The surface we are looking at belongs to an HTH asnC-type domain-containing protein. It is a patch of loops flanked by strands and part of a helix, mixing charged side chains, aromatic rings and exposed backbone. An antibody Fv covers it.

Here is the target: MDTIDRRLLALLRHDARAAVADLAIALGVSRGTVTNRMAKLQRDGVIAGYTVRLGAEADPDGIRAWTAIAVEGHQQRVVQALLGEAGIAALHDTNGRWDLLAELRVGSLAELSKVLERVRAIPGVSASETSVHLHSYRT

And here is the starting antibody: VH: EVTLKESGPALVKPTQTLTLTCTFSGFSGSGEGIKAGWIRQPPGKALEWLANIIKDDVKSYNPSLKNRLTISKDTSKNQVVLTMTNMDPVDTATYYCARKDNGDIWVWGQGTMVTVSS VL: DIQMTQSPSSLSASVGDRVTITCLASEDVYGDVAWYQQKPGKAPKLLIYAADNLQSGVPSRFSGSGSGTDYTLTISSLQPEDFATYYCQQYLNGKFTFGGGTKVEIK

Structure prediction before any mutation:
């Protein structure tokens, strides 16, 4: 990937529906160059796809939260239990004060409460702290 | 490689407070991730767990000794500190510090002998 | 508090014997059991973690097994250097408890 490809990707990450003409102007290249570079990036798997982000009111899983987890027991057992939890959209090892960070996406606060109760009940989990997203300024 | 070194007094008088320090070296980064604990062994007797500090604010204590123990970190010095109040001759023991690696494994220090006597 | 009841407290065995040491936890510890070997004047040495995982550098004659509340350390063929005291330990919830120890002596 060269500088033009990286700049094109940055523009598309900001606005994937930007017109080819506008992208060409921003990059200082022809419309044909933009079209060819986009096609190549898709063929090569650099662009894996496009999607939509729903507004909170339209999203059936619109409740988002982060849960940080400390593990005192065998961590792999806890990780396997968390990977089986449908409300967890992502799970990461972290360094520092917490061992794991889970990203939660659920449809209601009632569902969130049940997920958190199950997380706290996993044998070997010693502590957790959850931050519910109240408003997102940039996503 | 991270290594451990216990330090503290070899002799303590009854009723005094014991302060033991475990110093970690060879650690890249800050000491905030250090998971550590203390275990003691009276001469000829079984191992007895005292306290753990897993994260800065996640601590646990042996319930039979809880009122006498405090564990803390000094991340600026890469140290974990155990304080034990109201020492008695029955507290004479070898005191070990241990740290948890990134898995399940606890690595022990060599231990320091503490004698409590008049 | 999770209590670990280790048995026997001592045993006598000959080189080549199969030795079995047991620990009974007062409640389920989900396999979060470690086994240590300790020789006089030395710190304990980890043998087994997570019930059945052999620590690097530990001879394969050592093995661990168990689940729930019942855990076992086995030495398949006792060697002269294996005469020591052995401890089990649970580490499930950050409140460690040790078994009372098993002294393995030459017969």
């Amino acid at each position: 990937m060269d500088t033009i490809d990286r700049r094109l990707l940055a523009l598309l990450r900001h606005d994937a529906r930007a017109a080819v003409a506008d992208l060409a102007i921003a990059l200082g290249v022809s419309r044909g160059t933009v079209t060819n570079r986009m096609a190549k990036l898709q063929r090569d798997g650099v662009i894996a796809g496009y999607t939509v982000r729903l507004g909170a009111e339209a999203d059936p899983d619109g409740i988002r939260a982060w849960t940080a987890i400390a593990v005192e027991g065998h961590q792999q057992r806890v990780v396997q239990a968390l990977l089986g939890e449908a409300g967890i959209a992502a799970l990461h090892d972290t360094n520092g004060r917490w061992d794991l960070l889970a990203e939660l996406r659920v449809g209601s606060l009632a569902e969130l409460s049940k997920v958190l109760e199950r997380v706290r009940a996993i044998p070997g989990v010693s502590a957790s702290e959850t931050s519910v997203h109240l408003h997102s300024y940039r996503t | 490689e991270v290594t451990l070194k216990e330090s503290g007094p070899a002799l303590v008088k009854p009723t005094q407070t014991l302060t033991l320090t475990c110093t970690f070296s060879g650690f890249s980064g800050s000491g905030e991730g250090i998971k550590a604990g203390w275990i003691r062994q009276p001469p000829g007797k079984a191992l007895e767990w005292l306290a753990n500090i897993i994260k800065d604010d996640v601590k646990s204590y042996n319930p039979s000794l809880k009122n006498r123990l405090t564990i803390s970190k000094d991340t600026s010095k890469n140290q974990v500190v155990l304080t034990m109040t109201n020492m008695d001759p029955v507290d004479t023991a070898t005191y070990y510090c241990a740290r948890k690696d990134n898995g399940d494994i606890w690595v022990w220090g060599q231990g320091t002998m503490v004698t409590v006597s008049s | 508090d999770i209590q670990m009841t280790q048995s026997p407290s001592s045993l006598s065995a000959s080189v080549g014997d199969r030795v079995t040491i047991t620990c009974l936890a007062s409640e389920d510890v989900y396999g979060d059991v470690a086994w240590y070997q300790q020789k006089p004047g030395k710190a304990p040495k980890l043998l087994i973690y997570a019930a059945d995982n052999l620590q690097s550098g530990v001879p394969s004659r050592f093995s661990g097994s168990g689940s729930g509340t019942d855990y076992t350390l086995t030495i398949s063929s006792l060697q002269p250097e294996d005469f020591a005291t052995y401890y089990c330990q649970q580490y499930l919830n950050g409140k460690f408890t040790f078994g009372g120890g098993t002294k393995v002596e030459i017969k």

Antibody residues carry HC or LC for heavy or light chain, numbered sequentially along each; all other residues are the target's. Every structure and binding effect here is computed, not measured. Each design is compared with the best so far, the parent sequence.

## Design 1

We begin with LC Asp32→Glu/Gly94→Arg. The aspartate lies against Gly73 and His74, hydrogen-bonds to the His74 backbone and forms a salt bridge with Arg77. The glycine's backbone bonds to Glu72.

Predicted binding is far weaker, and no reliable pose emerges. Either larger side chain might crowd this loop, but we cannot separate them.

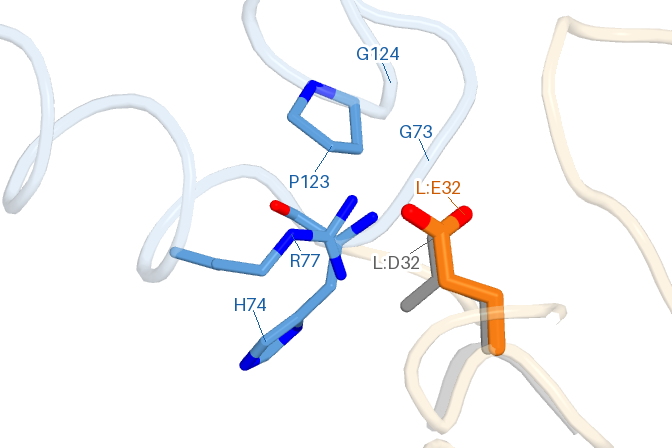
LC Asp32→Glu is overlaid on the parent's pose near Gly73, His74 and Arg77, with the old side chain gray, the new one orange and target residues blue. Only one of the repeated predictions is pictured each time, with dashes for its possible hydrogen bonds; some don't hold up in repeat predictions, and the text doesn't count them.

## Design 2

LC Asp32→Asn changes only that partner of His74 and Arg77.

The result is a predicted loss, with the pose uncertain. Asparagine keeps the size but drops the charge, so the salt bridge probably matters.

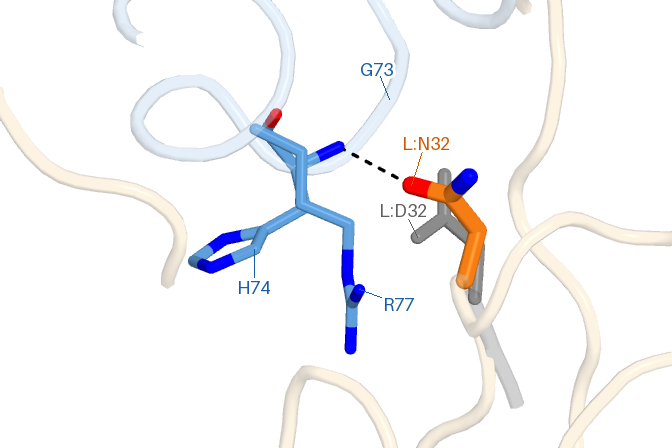
LC Asp32→Asn is shown beside Gly73, His74 and Arg77.

## Design 3

Now take HC Val58→Arg/LC Tyr91→Glu. The valine grazes Glu72 and Ala127, while the tyrosine rests on Gly73.

Predicted binding is improved, and this becomes the parent sequence. The arginine makes a salt bridge with Glu72 and a hydrogen bond to Ser126; the new glutamate only brushes Glu72, Gly73 and His74. HC Lys35, HC Lys100 and HC Asp104 also gain bonds to the target's backbone. The new charge pair is a plausible cause, though neither substitution is tested alone.

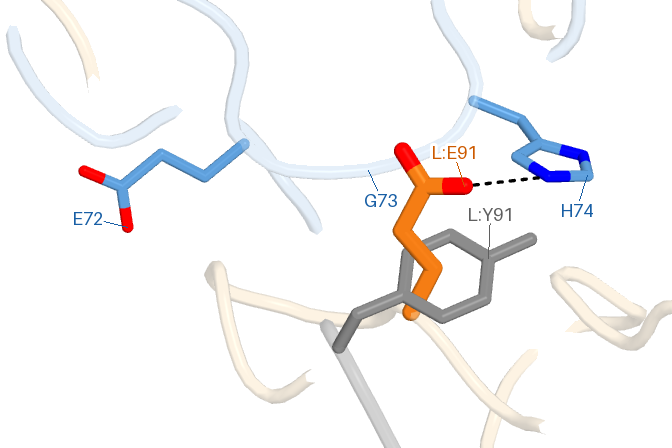
LC Tyr91→Glu appears with Glu72, Gly73 and His74.

## Design 4

HC Ile54→Tyr puts an aromatic ring where isoleucine leans on Glu72.

We see a large predicted loss. With no dependable pose, the contacts cannot tell us why.

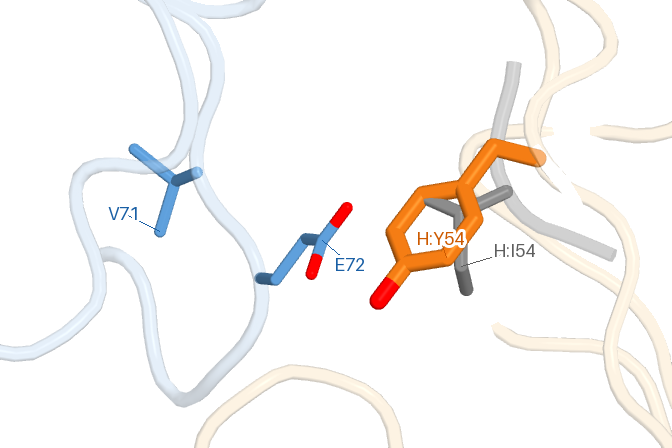
HC Ile54→Tyr is superimposed on the parent's pose near Val71 and Glu72.

## Design 5

LC Glu91→Asn replaces the glutamate that skims Glu72, Gly73 and His74.

Predicted affinity is lower. Asparagine skims the same residues, and HC Lys55 adds contact with Gly96, so the contacts do not explain the drop. Glutamate's charge or length may help indirectly.

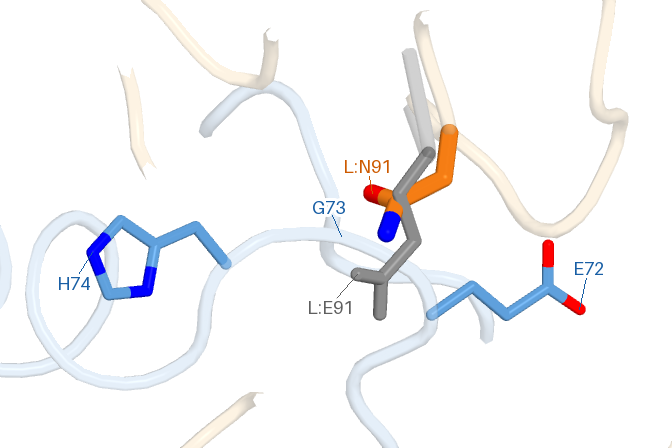
LC Glu91→Asn is drawn with Glu72, Gly73 and His74.

## Design 6

Consider HC Ile54→Thr/Lys55→Phe. The isoleucine touches Glu72; the lysine lies along Arg97 and forms a salt bridge with Asp99.

Predicted binding is sharply reduced, and the antibody cannot be placed with confidence. Phenylalanine cannot pair with Asp99, which may be costly, but threonine could contribute too.

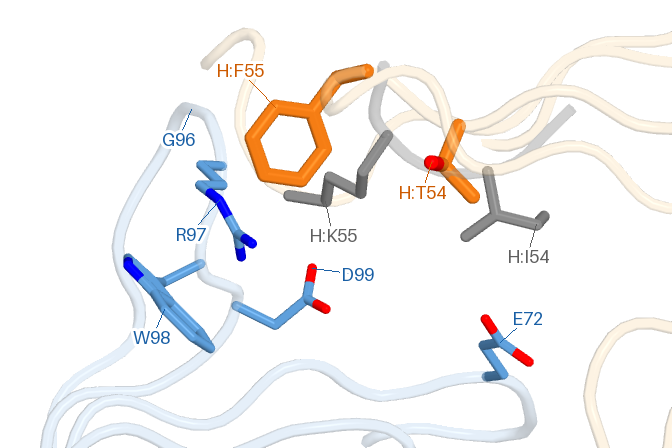
HC Ile54→Thr/Lys55→Phe is laid onto the parent's pose by Glu72, Arg97, Trp98 and Asp99.

## Design 7

HC Lys55→Phe/Lys100→Tyr exchanges two lysines for rings. The first meets Arg97 and Asp99, and the second bonds to the Gly73 backbone.

The predicted loss is large, leaving no trustworthy pose. Both designs containing HC Phe55 fare badly, which casts suspicion on it without isolating it.

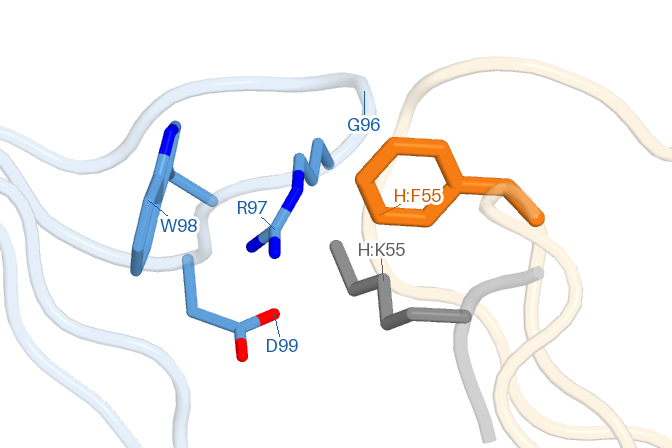
HC Lys55→Phe is overlaid on the parent's pose near Gly96, Arg97, Trp98 and Asp99.

## Design 8

With LC Ala50→Arg/Gly94→Lys, two small residues become long and positive. The alanine sits against His74, and the glycine now hardly reaches Glu72.

Predicted affinity is much lower, and the pose is unresolved. Crowding is one possibility; repulsion between the new arginine and Arg77 is another.

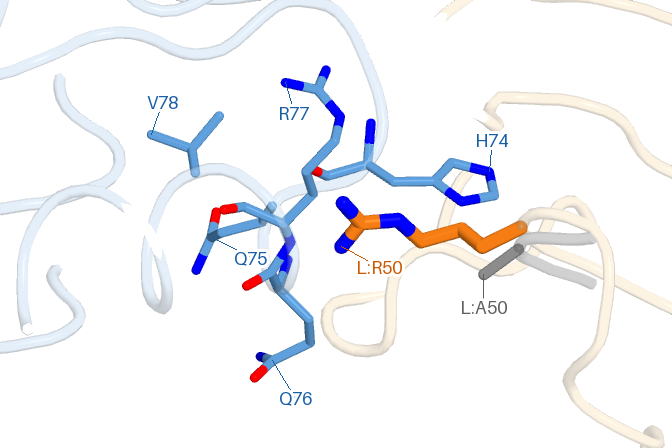
LC Ala50→Arg is placed on the parent's pose beside His74, Gln75, Gln76 and Arg77.

## Design 9

Next is HC Lys35→Tyr/LC Asn93→Tyr. The lysine bonds to the Val71 backbone and pairs with Asp99, while the asparagine lightly touches Glu72.

Predicted binding is weaker. LC Tyr93 gains a backbone-to-backbone bond with Glu72 and rests on Pro123 and Gly124, but HC Tyr35 merely grazes Val71. Losing the lysine's polar interactions seems to outweigh the added contacts.

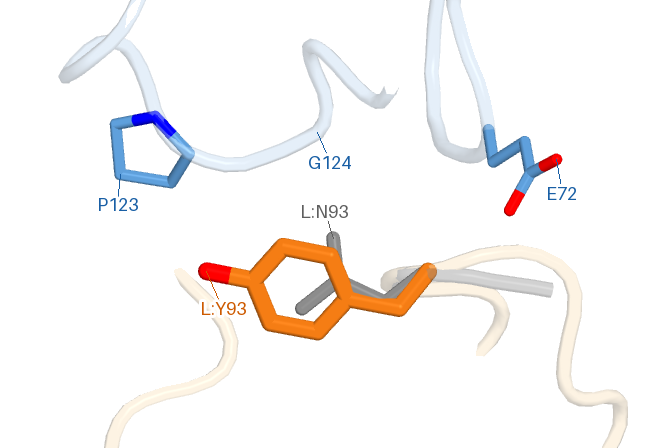
LC Asn93→Tyr is shown with Glu72, Pro123 and Gly124.

## Design 10

LC Gly31→Leu alters a residue with no lasting target contact.

Predicted binding is greatly reduced, with no settled pose to inspect. Glycine may permit a loop shape that presents its neighbours, LC Tyr30 and LC Asp32, to Arg77.

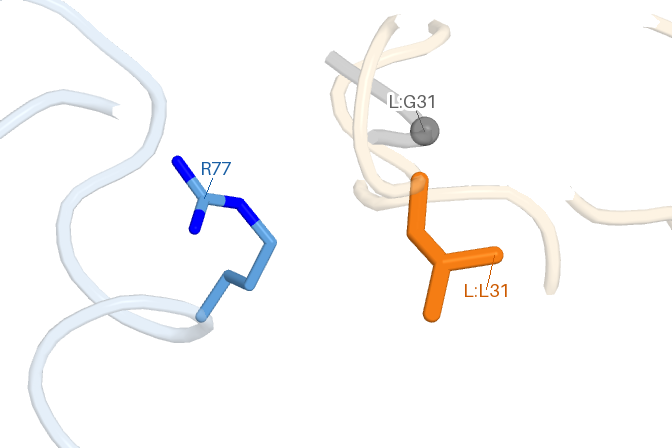
LC Gly31→Leu appears near Arg77.

## Design 11

HC Lys100→Val replaces the lysine bonded to the Gly73 backbone.

This brings a large predicted loss, and the pose is in doubt. Valine's short, nonpolar side chain cannot donate that hydrogen bond, which is a likely reason.

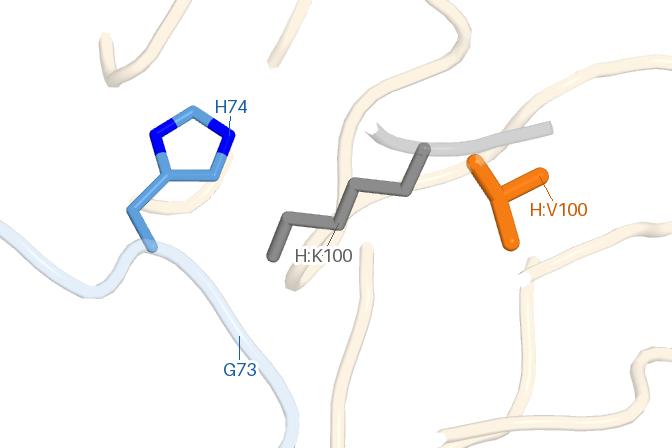
HC Lys100→Val is superimposed on the parent's pose by Gly73 and His74.

## Design 12

HC Asp56→Leu changes an aspartate that has no consistent target contact.

Predicted binding is stronger, giving us a new parent sequence. Leucine settles against Arg97 and Trp98. A tryptophan ring and an arginine's hydrocarbon stem offer nonpolar surface, which leucine probably covers more favorably than a charged group could.

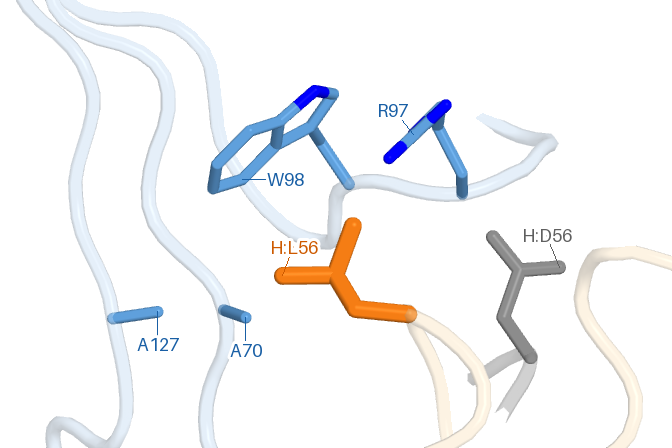
HC Asp56→Leu is shown near Arg97 and Trp98, with the old antibody laid onto the new pose.

## Design 13

Now we have HC Leu56→Thr/Asp104→Ser. The leucine covers Arg97 and Trp98; the aspartate touches His74 and Gln75 and bonds to the backbone of Gln75 and Gln76.

Predicted affinity is far lower, without a credible pose. The smaller side chains may give up both packing and hydrogen bonds, in unknown shares.

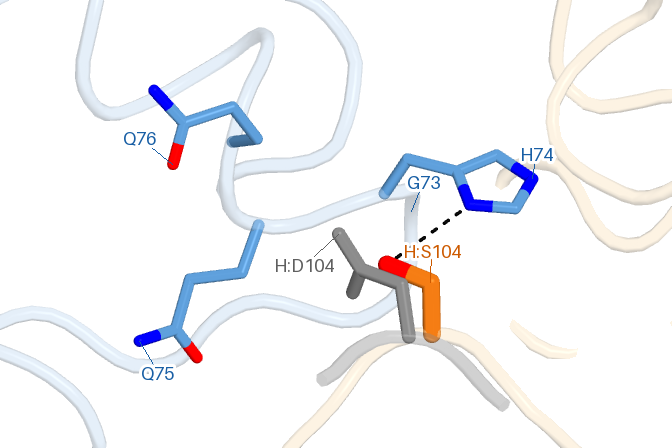
HC Asp104→Ser is drawn with Gly73, His74, Gln75 and Gln76.

## Design 14

HC Ile54→Tyr replaces the isoleucine against Glu72, this time in the current parent sequence.

It gives a predicted gain and is kept. Tyrosine still lies on Glu72, which gains packing from HC Arg58 and a backbone-to-backbone bond with LC Asn93. Gly73 gains contact with LC Glu91 but loses its contact with LC Asp32 and its bond to LC Leu92.

Remember that this substitution gives a large predicted loss in Design 4. The two parents differ only by HC Asp56→Leu, so perhaps the leucine seats the loop in a way that accommodates the ring.

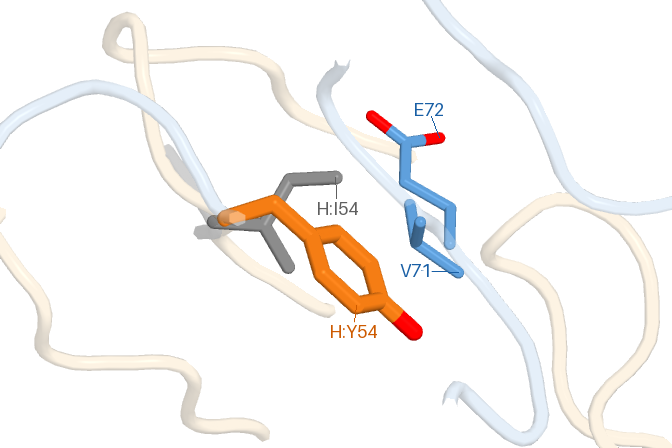
HC Ile54→Tyr appears beside Val71 and Glu72.

## What the predictions favor

Design 14 is the best overall, combining HC Ile54→Tyr/Asp56→Leu/Val58→Arg with LC Tyr91→Glu. Its predicted binding is far stronger than the starting antibody's, and its interface is modelled with confidence.

Here is its sequence: VH: EVTLKESGPALVKPTQTLTLTCTFSGFSGSGEGIKAGWIRQPPGKALEWLANIYKLDRKSYNPSLKNRLTISKDTSKNQVVLTMTNMDPVDTATYYCARKDNGDIWVWGQGTMVTVSS VL: DIQMTQSPSSLSASVGDRVTITCLASEDVYGDVAWYQQKPGKAPKLLIYAADNLQSGVPSRFSGSGSGTDYTLTISSLQPEDFATYYCQQELNGKFTFGGGTKVEIK

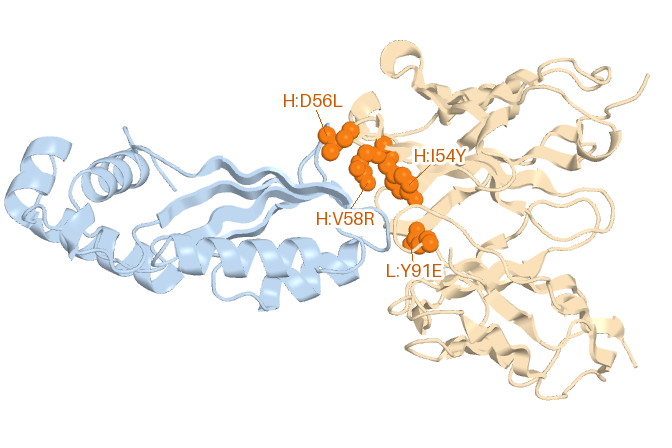
The whole final complex shows the target in pale blue and the antibody in pale orange, with side chains that differ from the start as orange spheres.

So what does this target want? The predictions favor matched charges: HC Lys35 and HC Lys55 at Asp99, HC Arg58 at Glu72, and LC Asp32 at Arg77. They favor hydrogen bonds to the exposed backbone between Gly73 and Gln76, supplied by HC Lys100, HC Asp104 and LC Asp32. They also prefer nonpolar HC Leu56 against Arg97 and Trp98, glutamate over asparagine at LC 91, and HC Tyr54 once that leucine is present.

They argue against removing those charges or putting bulk at LC Gly31. On the less direct evidence of paired substitutions, they also favor keeping LC Ala50 and LC Gly94 small, and avoiding long, positive side chains there.